# Mutating a nanobody against a CAP domain-containing protein

The target was a CAP domain-containing protein from Flavobacteriaceae.

Target sequence: MKKITSTGFTLLFCAVFLTSCSKDNIQDDVTAYDQVVAERTDYSYNTIEVEILDEINLYREAIGLRELKPMAKLSIESEGHTEYMIDEGTVSHDNFPLRASKLMNGAGAKAVAENVGYGYRTSNAVVNAWLKSKGHRENIEGGYTHFGISVRQDEEGKNYFTNIFIKK

Starting nanobody, numbered sequentially along the chain: QVQLQESGGGLVQAGGSLRLSCAASGSTYSIDRMGWYRQAPGKEREFVAAIERDGSTKYADSVKGRFTISRDNAKNTVYLQMNSLKPEDTAVYYCAVTVTWDSGAMYWGQGTQVTVSS

Here is the predicted structure of the unmutated complex.
């Protein structure tokens, strides 16, 4: 019998004499559904994406707000919209209710918000631009719990940005 | 920021009617889209109906002809008139609003229970 080590749910025990599951888990502060969905699809962040997430959290910490947790599912949704904007050649919130509905179902989101951007060359430029815009700043300052970013370039090398925030 | 207050749910016999209301407050921006979603036990939350600021409407196929959505822009309130109710309409109904000025955000409330008995 091939053995999978013990199960590690929470700690309940024990009865792990049997088969077990991997426990390289994981964020127990999210729902099991969120974790399962995140684990089915990973997202590889590039440098500007990591910088944007870090700069948003540095800003939030500086004004006394909780840190947001990155979530791959949000970056996957952000990627889809970023690629849509590239294909259309325009910045928009097109289909946002559909993305929000998917996240209600897939991540248990009670609120969803979205910042978009175009043409900025650095993480600092886009984050500063969002903070100077009241609506985008309110999203960054919102009572959300998780976020996800995707940055992709069009054929001319210009960046398109989508950052999604959710409250679980 | 946006707060949603749903009302009008309850228990009703099949074939009956209910009218749901949802008032939105606390938004510093105009509300673009107002709508309703529902979630039956053991199922995913699904779209029911939406109405845009200009009055245009969209309905899920399962409710067309039986449900009518309307809104009062001065009160930021959306209504759902539900006629010819079926046991399959039993669900928690959630009001949802979208604010898309400058940036997009979507909010929904705690929901109101609708139970249709056969």
């Amino acid at each position: 019998m091939k053995k999978i080590t013990s199960t590690g749910f929470t700690l309940l025990f024990c009865a792990v004499f049997l088969t077990s599951c991997s426990k390289d888990n994981i964020q127990d502060d999210v729902t099991a559904y969120d974790q399962v969905v995140a684990e089915r699809t990973d997202y590889s962040y590039n440098t500007i994406e990591v910088e944007i997430l870090d700069e948003i959290n540095l800003y939030r910490e500086a004004i006394g707000l909780r840190e947001l947790k990155p979530m791959a599912k949000l970056s996957i949704e952000s990627e889809g919209h970023t690629e849509y904007m590239i294909d259309e050649g325009t910045v928009s919130h097109d289909n946002f209710p559909l993305r929000a509905s998917k996240l209600m179902n897939g991540a248990g989101a009670k609120a969803v918000a979205e910042n978009v951007g175009y043409g900025y060359r650095t993480s600092n430029a886009v984050v500063n631009a969002w903070l100077k815009s009241k609506g985008h700043r309110e999203n960054i300052e919102g009572g959300y719990t998780h976020f996800g970013i995707s940055v992709r370039q069009d054929e001319e090398g210009k960046n398109y940005f989508t950052n999604i925030f959710i409250k679980k | 920021q946006v707060q949603l207050q749903e009302s009008g749910g309850g228990l009703v016999q099949a074939g009956g009617s209910l009218r749901l209301s949802c008032a939105a407050s606390g938004s510093t921006y105009s509300i673009d889209r107002m709508g309703w979603y529902r979630q039956a036990p053991g199922k995913e939350r699904e779209f029911v109906a939406a109405i845009e600021r200009d009055g245009s409407t969209k309905y899920a196929d399962s409710v067309k002809g039986r449900f009518t959505i309307s809104r009062d822009n001065a009160k930021n309130t959306v209504y759902l008139q539900m006629n010819s109710l079926k046991p399959e309409d039993t669900a928690v109904y959630y009001c949802a609003v979208t604010v898309t000025w400058d940036s997009g955000a979507m909010y929904w409330g705690q929901g109101t229970q609708v139970t249709v008995s056969s």

All structures were predicted, and every change in binding was computed from them rather than measured.

## 1. Thr98Leu and Met106Lys

Both mutations lay in the nanobody's third binding loop, CDR3. Thr98 had rested against target Phe96, while Met106 had covered target Phe96 and Ala100 and formed a backbone hydrogen bond with target Val112.

The calculation strongly disfavored this design, so the starting nanobody remained the baseline. No reliable binding pose emerged. Placing a charge on a hydrophobic patch was a plausible cause, although the larger leucine may have contributed.

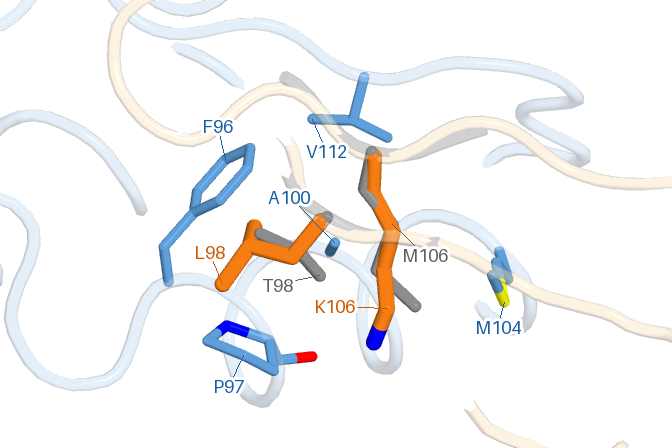
Met106Lys and Thr98Leu overlaid on the earlier pose near target Phe96, Ala100 and Val112, with old side chains gray, new ones orange and target residues blue. Here and below, any dashes link polar atoms that lie close in one sampled model; the description keeps to bonds found in a majority of the models.

## 2. Tyr29Phe and Ser103Asp

Tyr29 in CDR1 and Ser103 in CDR3 had both hydrogen-bonded to the backbone of target Gly135. The serine had also touched target His136 and bonded to Asn139.

The pair was expected to reduce affinity sharply and was dropped. The model could not place the nanobody with confidence. Each mutation removed a hydroxyl donor, and aspartate may also have brought charge into a cramped site.

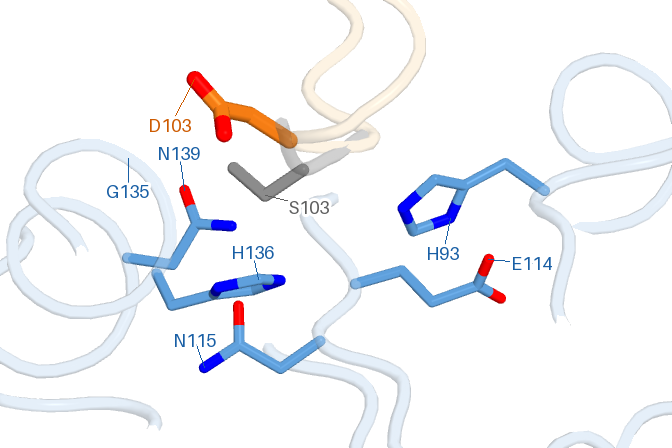
Ser103Asp beside target Gly135, His136 and Asn139.

## 3. Lys58Asp, Ser103Gly and Gly104Ala

Lys58 in CDR2 had made no lasting contact. In CDR3, Ser103 had met target Gly135, His136 and Asn139, while the Gly104 backbone had bonded to target His93 and Glu114.

Favored by the calculation, this design became the baseline. Ala104 lay against target His93 and Phe96, kept the Glu114 bond and added a backbone bond to Asn139. Gly103 only grazed the target, and Asp58 stayed clear. Elsewhere, binder Tyr29, Tyr37 and Asp102 gained contacts with target Glu138, Ser101 and His93, respectively. Glycine may have let the loop settle while alanine's methyl group met the aromatic rings, but neither effect was isolated.

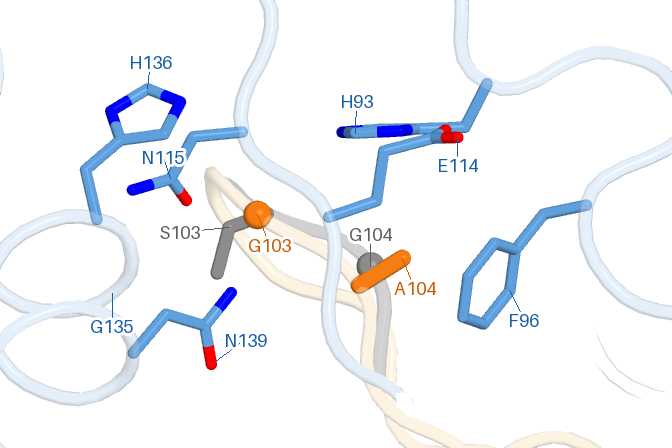
Gly104Ala and Ser103Gly among target His93, Phe96, Glu114 and Asn139.

## 4. Thr98Ile, Thr100Ile and Gly103Pro

Within CDR3, Thr98 had contacted target Phe96, Thr100 had brushed target His93, and Gly103 had lightly touched the region around target His136.

A large reduction in affinity was expected, and the baseline stood. Ile98 reached target Phe96 and Pro97, and Pro103 pressed against target Asn115, Gly135, His136 and Asn139. However, binder Asp102 lost its bond to target Ser133, and binder Tyr37 and Met106 lost some packing. Rigid proline may have gained its contacts by distorting the loop.

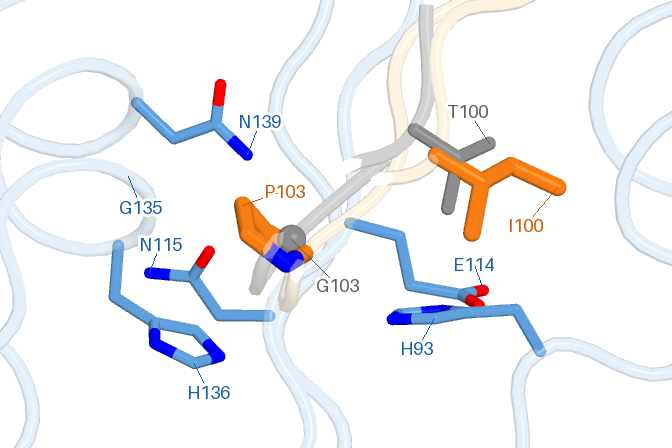
Gly103Pro and Thr100Ile near target His93, Asn115, His136 and Asn139.

## 5. Arg33Lys and Gly103Arg

Arg33 in CDR1 had leaned on target Pro97, and Gly103 had skimmed target Gly135, Asn139 and their neighbors.

This design was heavily disfavored by the calculation and set aside. Arg103 formed a salt bridge with target Glu138 and a hydrogen bond with Asn139, but Lys33 made no stable contact. Binder Asp102 also lost its bonds to target His93, Ser133 and His136. Accommodating arginine probably cost more than the salt bridge returned.

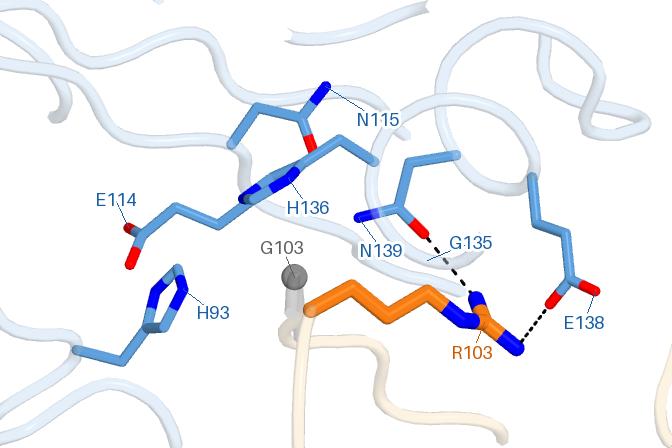
Gly103Arg with target Gly135, Glu138 and Asn139.

## 6. Thr100Leu and Met106Asp

Thr100 had scarcely reached target His93. Further along CDR3, Met106 had covered target Phe96, Pro97 and Ala100 and paired with the Val112 backbone.

The baseline was kept, since these mutations were expected to reduce affinity greatly. The predicted pose was uncertain. As with lysine in design 1, burying a charge at binder position 106 was the likely problem, because it would shed water without gaining a partner.

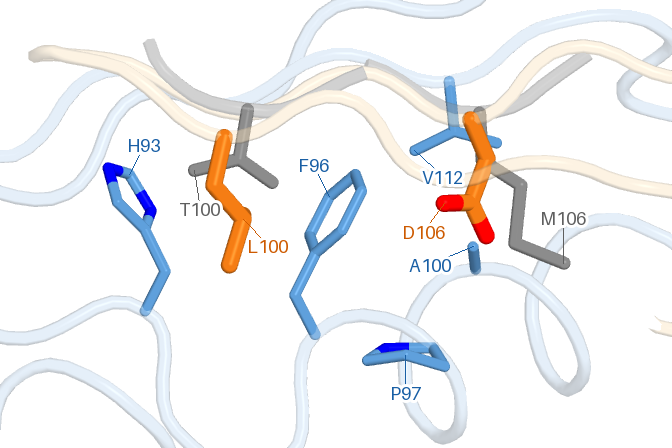
Met106Asp and Thr100Leu near target His93, Phe96, Pro97 and Ala100.

## 7. Asp32Asn and Thr100Tyr

Asp32 in CDR1 had lacked a steady partner, and Thr100 in CDR3 had made only glancing contact with target His93.

The pair was expected to enhance affinity and was carried forward. In a shifted pose, Tyr100 packed against target His93 and Phe96, and binder Trp101 reached target Gly135. Asn32 remained off the interface, which suggested that the gain came from a ring large enough to meet both target rings.

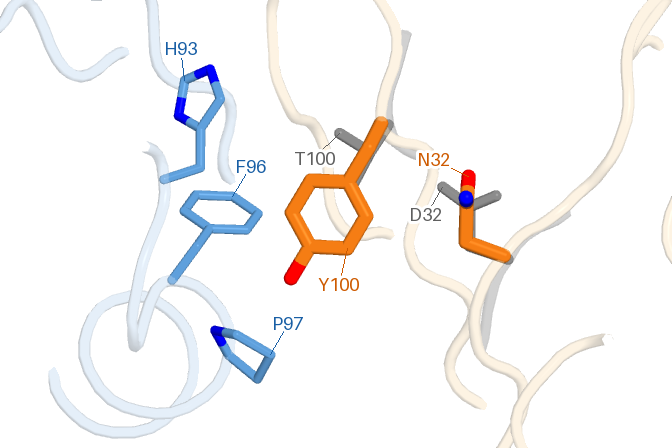
Thr100Tyr and Asp32Asn with target His93, Phe96 and Pro97.

## 8. Arg33Ile, Asp102Tyr and Ala104Gln

Arg33 had grazed target Pro97. In CDR3, Asp102 had hydrogen-bonded to target Ser133, Gly135 and His136, and Ala104 had nestled against target His93 and Phe96.

The calculation disfavored the combination by a wide margin, leaving the baseline unchanged. With no dependable pose, the cause stayed uncertain, though two bulkier side chains could have crowded a closely fitted stretch of loop.

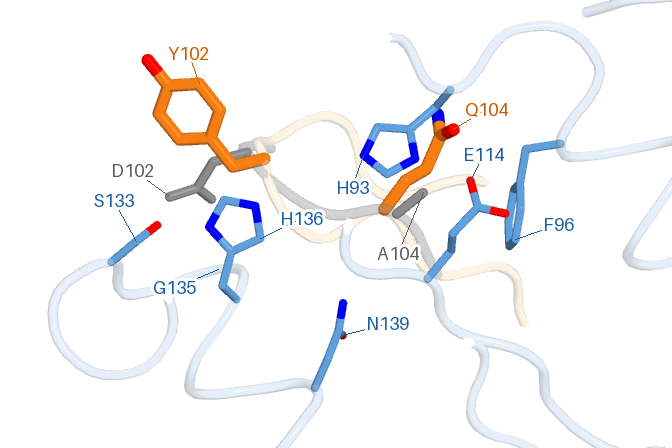
Ala104Gln and Asp102Tyr beside target His93, Phe96, Ser133 and His136.

## 9. Tyr29Asp, Ala104Leu and Tyr107Ile

Tyr29 had bonded to target Glu138, and Ala104 had touched target His93 and Phe96. Tyr107, at the end of CDR3, had brushed target Lys110, Ala111 and Tyr144.

Much reduced affinity was expected, and the design was discarded. Leu104 kept alanine's contacts, but Asp29 and Ile107 had no steady partners. The pose moved, separating binder Thr98 from target Phe96 and binder Tyr100 from target His93. Leucine may have displaced its neighbors, and target Glu138 may have repelled the aspartate.

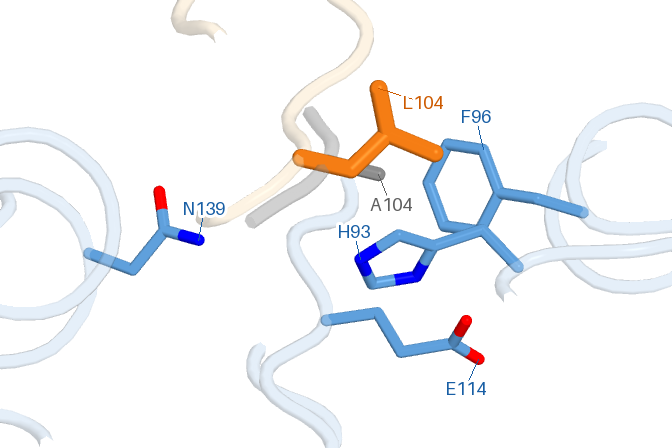
Ala104Leu among target His93, Phe96, Glu114 and Asn139.

## 10. Arg33Glu, Trp101Gly and Gly103Ser

Arg33 had just reached target Pro97. In CDR3, Trp101 had lain against target Gly135, with Gly103 lightly touching the same region.

These mutations were strongly disfavored by the calculation and were not kept. Ser103 recovered its original bonds to target Gly135 and Asn139, while Glu33 and Gly101 made no lasting contact. As the pose shifted, binder Tyr29 lost its bond to target Glu138, and binder Asp102 its packing against target His136. The restored bonds apparently could not offset the combined losses.

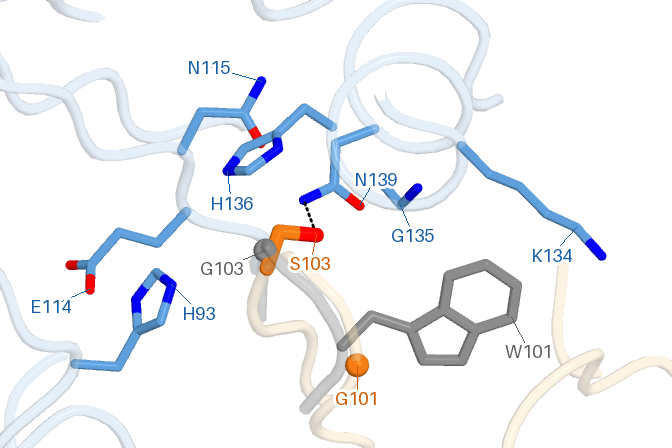
Gly103Ser and Trp101Gly near target Gly135, His136 and Asn139.

## 11. Tyr29Ile, Ala104Tyr and Tyr107Val

In the baseline, Tyr29 had engaged target Glu138, Ala104 had met target His93 and Phe96, and Tyr107 had skirted target Lys110, Ala111 and Tyr144.

This set was expected to reduce affinity substantially, so the baseline held. Tyr104 retained alanine's contacts, Ile29 disengaged and Val107 remained marginal. In the altered pose, binder Tyr100 lost its packing against both target rings. As in design 9, a large residue at position 104 seemed to compete with it for the same surface.

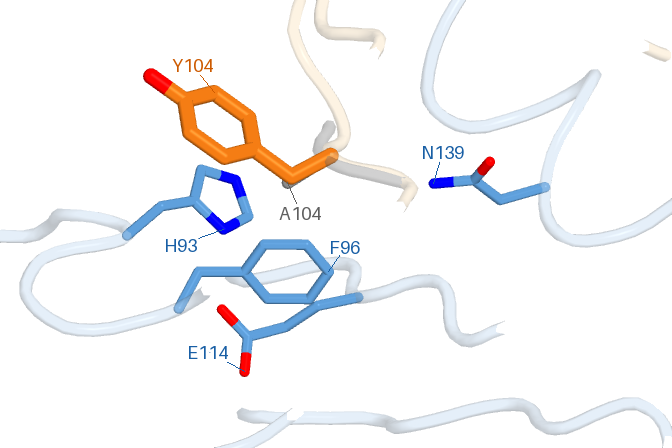
Ala104Tyr with target His93, Phe96, Glu114 and Asn139.

## 12. Ser30Gly and Thr98Val

Ser30 in CDR1 had made no consistent contact, whereas Thr98 in CDR3 had rested on target Phe96.

Expected affinity was essentially unchanged, and the baseline was retained. Gly30 stayed clear and Val98 still touched target Phe96, suggesting that threonine's shape mattered more than its hydroxyl. The pose shifted and binder Tyr29 lost its bond to target Glu138, which therefore appeared dispensable.

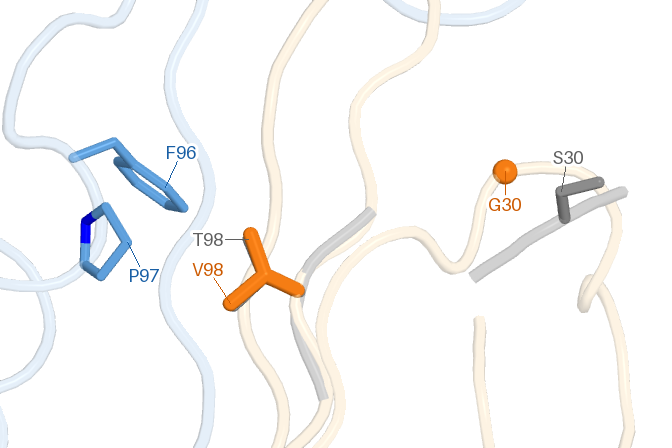
Thr98Val and Ser30Gly with target Phe96 and Pro97.

## 13. Thr98Val, Val99Lys and Trp101Thr

Of these CDR3 residues, Thr98 had contacted target Phe96, Val99 had lacked a stable partner, and Trp101 had covered target Gly135.

The calculation favored this design, making it the new baseline. Val98 kept the contact with target Phe96, Lys99 made none, and Thr101 only grazed target Gly135. Binder Tyr37, in the framework, gained a hydrogen bond to target Ser101 as the pose adjusted. Given design 12, positions 99 and 101 were the likelier contributors, but their contacts did not explain the gain.

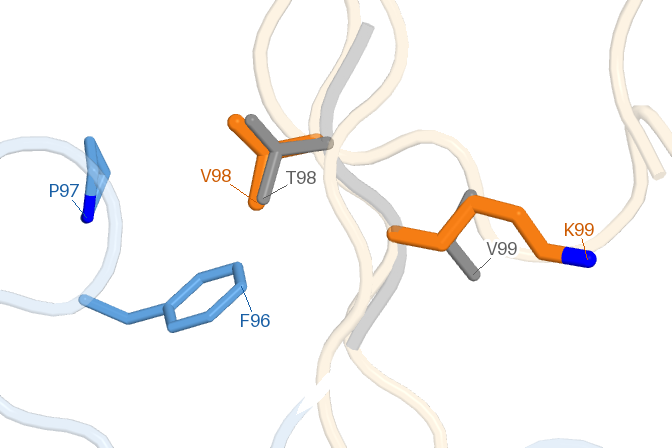
Thr98Val and Val99Lys with target Phe96 and Pro97.

## 14. Gly103Gln, Ala104Ser and Met106Phe

Gly103 had sat lightly beside target His136, Ala104 had touched target His93 and Phe96, and Met106 had spanned target Phe96, Pro97 and Ala100.

Sharply disfavored by the calculation, these mutations went no further. No trustworthy pose was found. Glutamine could have crowded the loop, serine added polarity beside aromatic rings, and phenylalanine may have been too rigid to replace methionine.

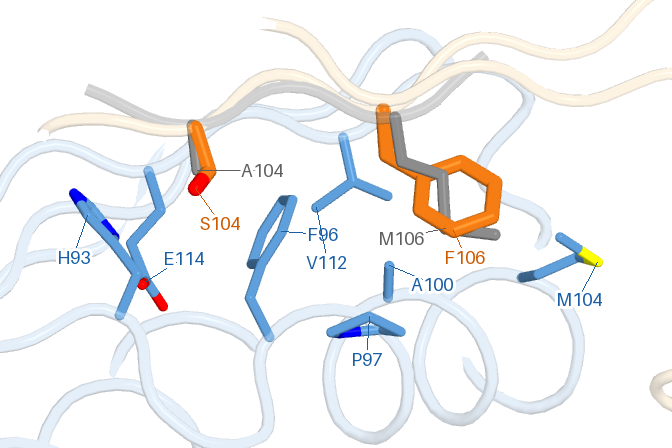
Met106Phe and Ala104Ser near target His93, Phe96, Pro97 and Ala100.

## 15. Lys99Tyr, Asp102Glu and Ala105Ser

In CDR3, Lys99 had stayed off the target, Asp102 had bonded to target Ser133, Gly135 and His136, and Ala105 had touched target Ala113.

This design was expected to enhance affinity and replaced the baseline. Glu102 lost the bond to target Ser133, kept those to Gly135 and His136, and added one from its backbone to His93. Ser105 still met target Ala113, Tyr99 had no steady contact, and binder Tyr37 exchanged its bond to target Ser101 for packing. The longer glutamate may have eased the backbone into place, although no mutation could be credited alone.

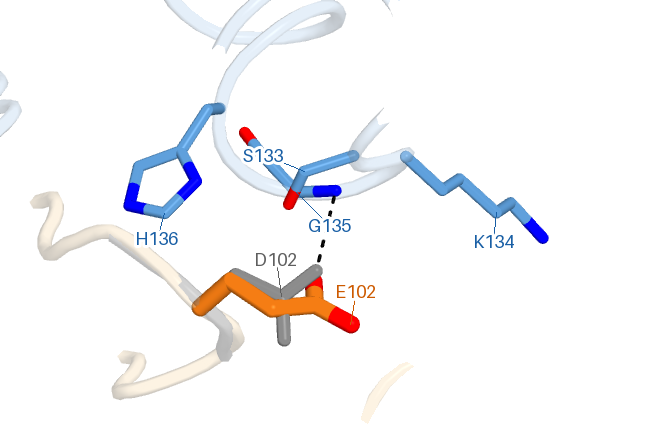
Asp102Glu beside target Ser133, Lys134, Gly135 and His136.

## The best design and what the predictions favored

Design 15 was the best overall, with a confidently predicted interface and much higher expected affinity than the starting nanobody. It carried Asp32Asn, Lys58Asp, Thr98Val, Val99Tyr, Thr100Tyr, Trp101Thr, Asp102Glu, Ser103Gly, Gly104Ala and Ala105Ser.

Final sequence: QVQLQESGGGLVQAGGSLRLSCAASGSTYSINRMGWYRQAPGKEREFVAAIERDGSTDYADSVKGRFTISRDNAKNTVYLQMNSLKPEDTAVYYCAVVYYTEGASMYWGQGTQVTVSS

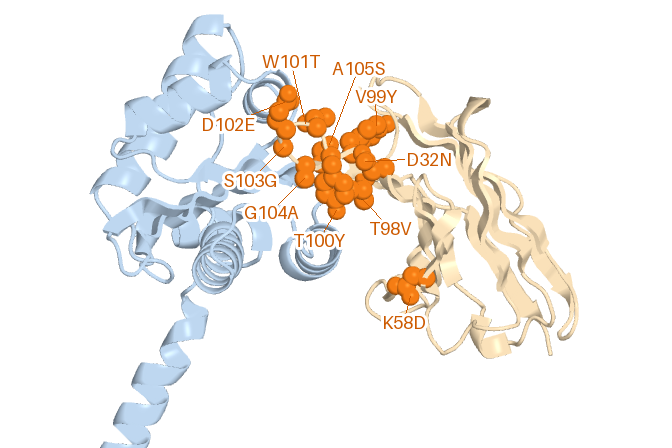
The final complex, with the target pale blue, the nanobody pale orange and side chains that differ from the start as orange spheres.

The predictions favored a CDR3 fitted closely around target His93 and Phe96, with compact valine or threonine at binder position 98, an aromatic ring at 100 and alanine at 104. Flexible, nonpolar Met106 covered target Phe96, Pro97 and Ala100. Backbone bonds joined binder positions 104 and 106 to target Glu114 and Val112, while an acidic residue at 102 and glycine at 103 suited the surface at target Gly135 and His136. Framework residues Tyr37, Glu44, Arg45 and Trp108, never mutated, extended the interface around target Met104 and Asn105.

The calculation disfavored designs that put a charge or a ring at binder position 106, enlarged Ala104, or replaced Gly103, although each such mutation came with others. Above all, it disfavored larger side chains that made their own contacts at the expense of their neighbors'.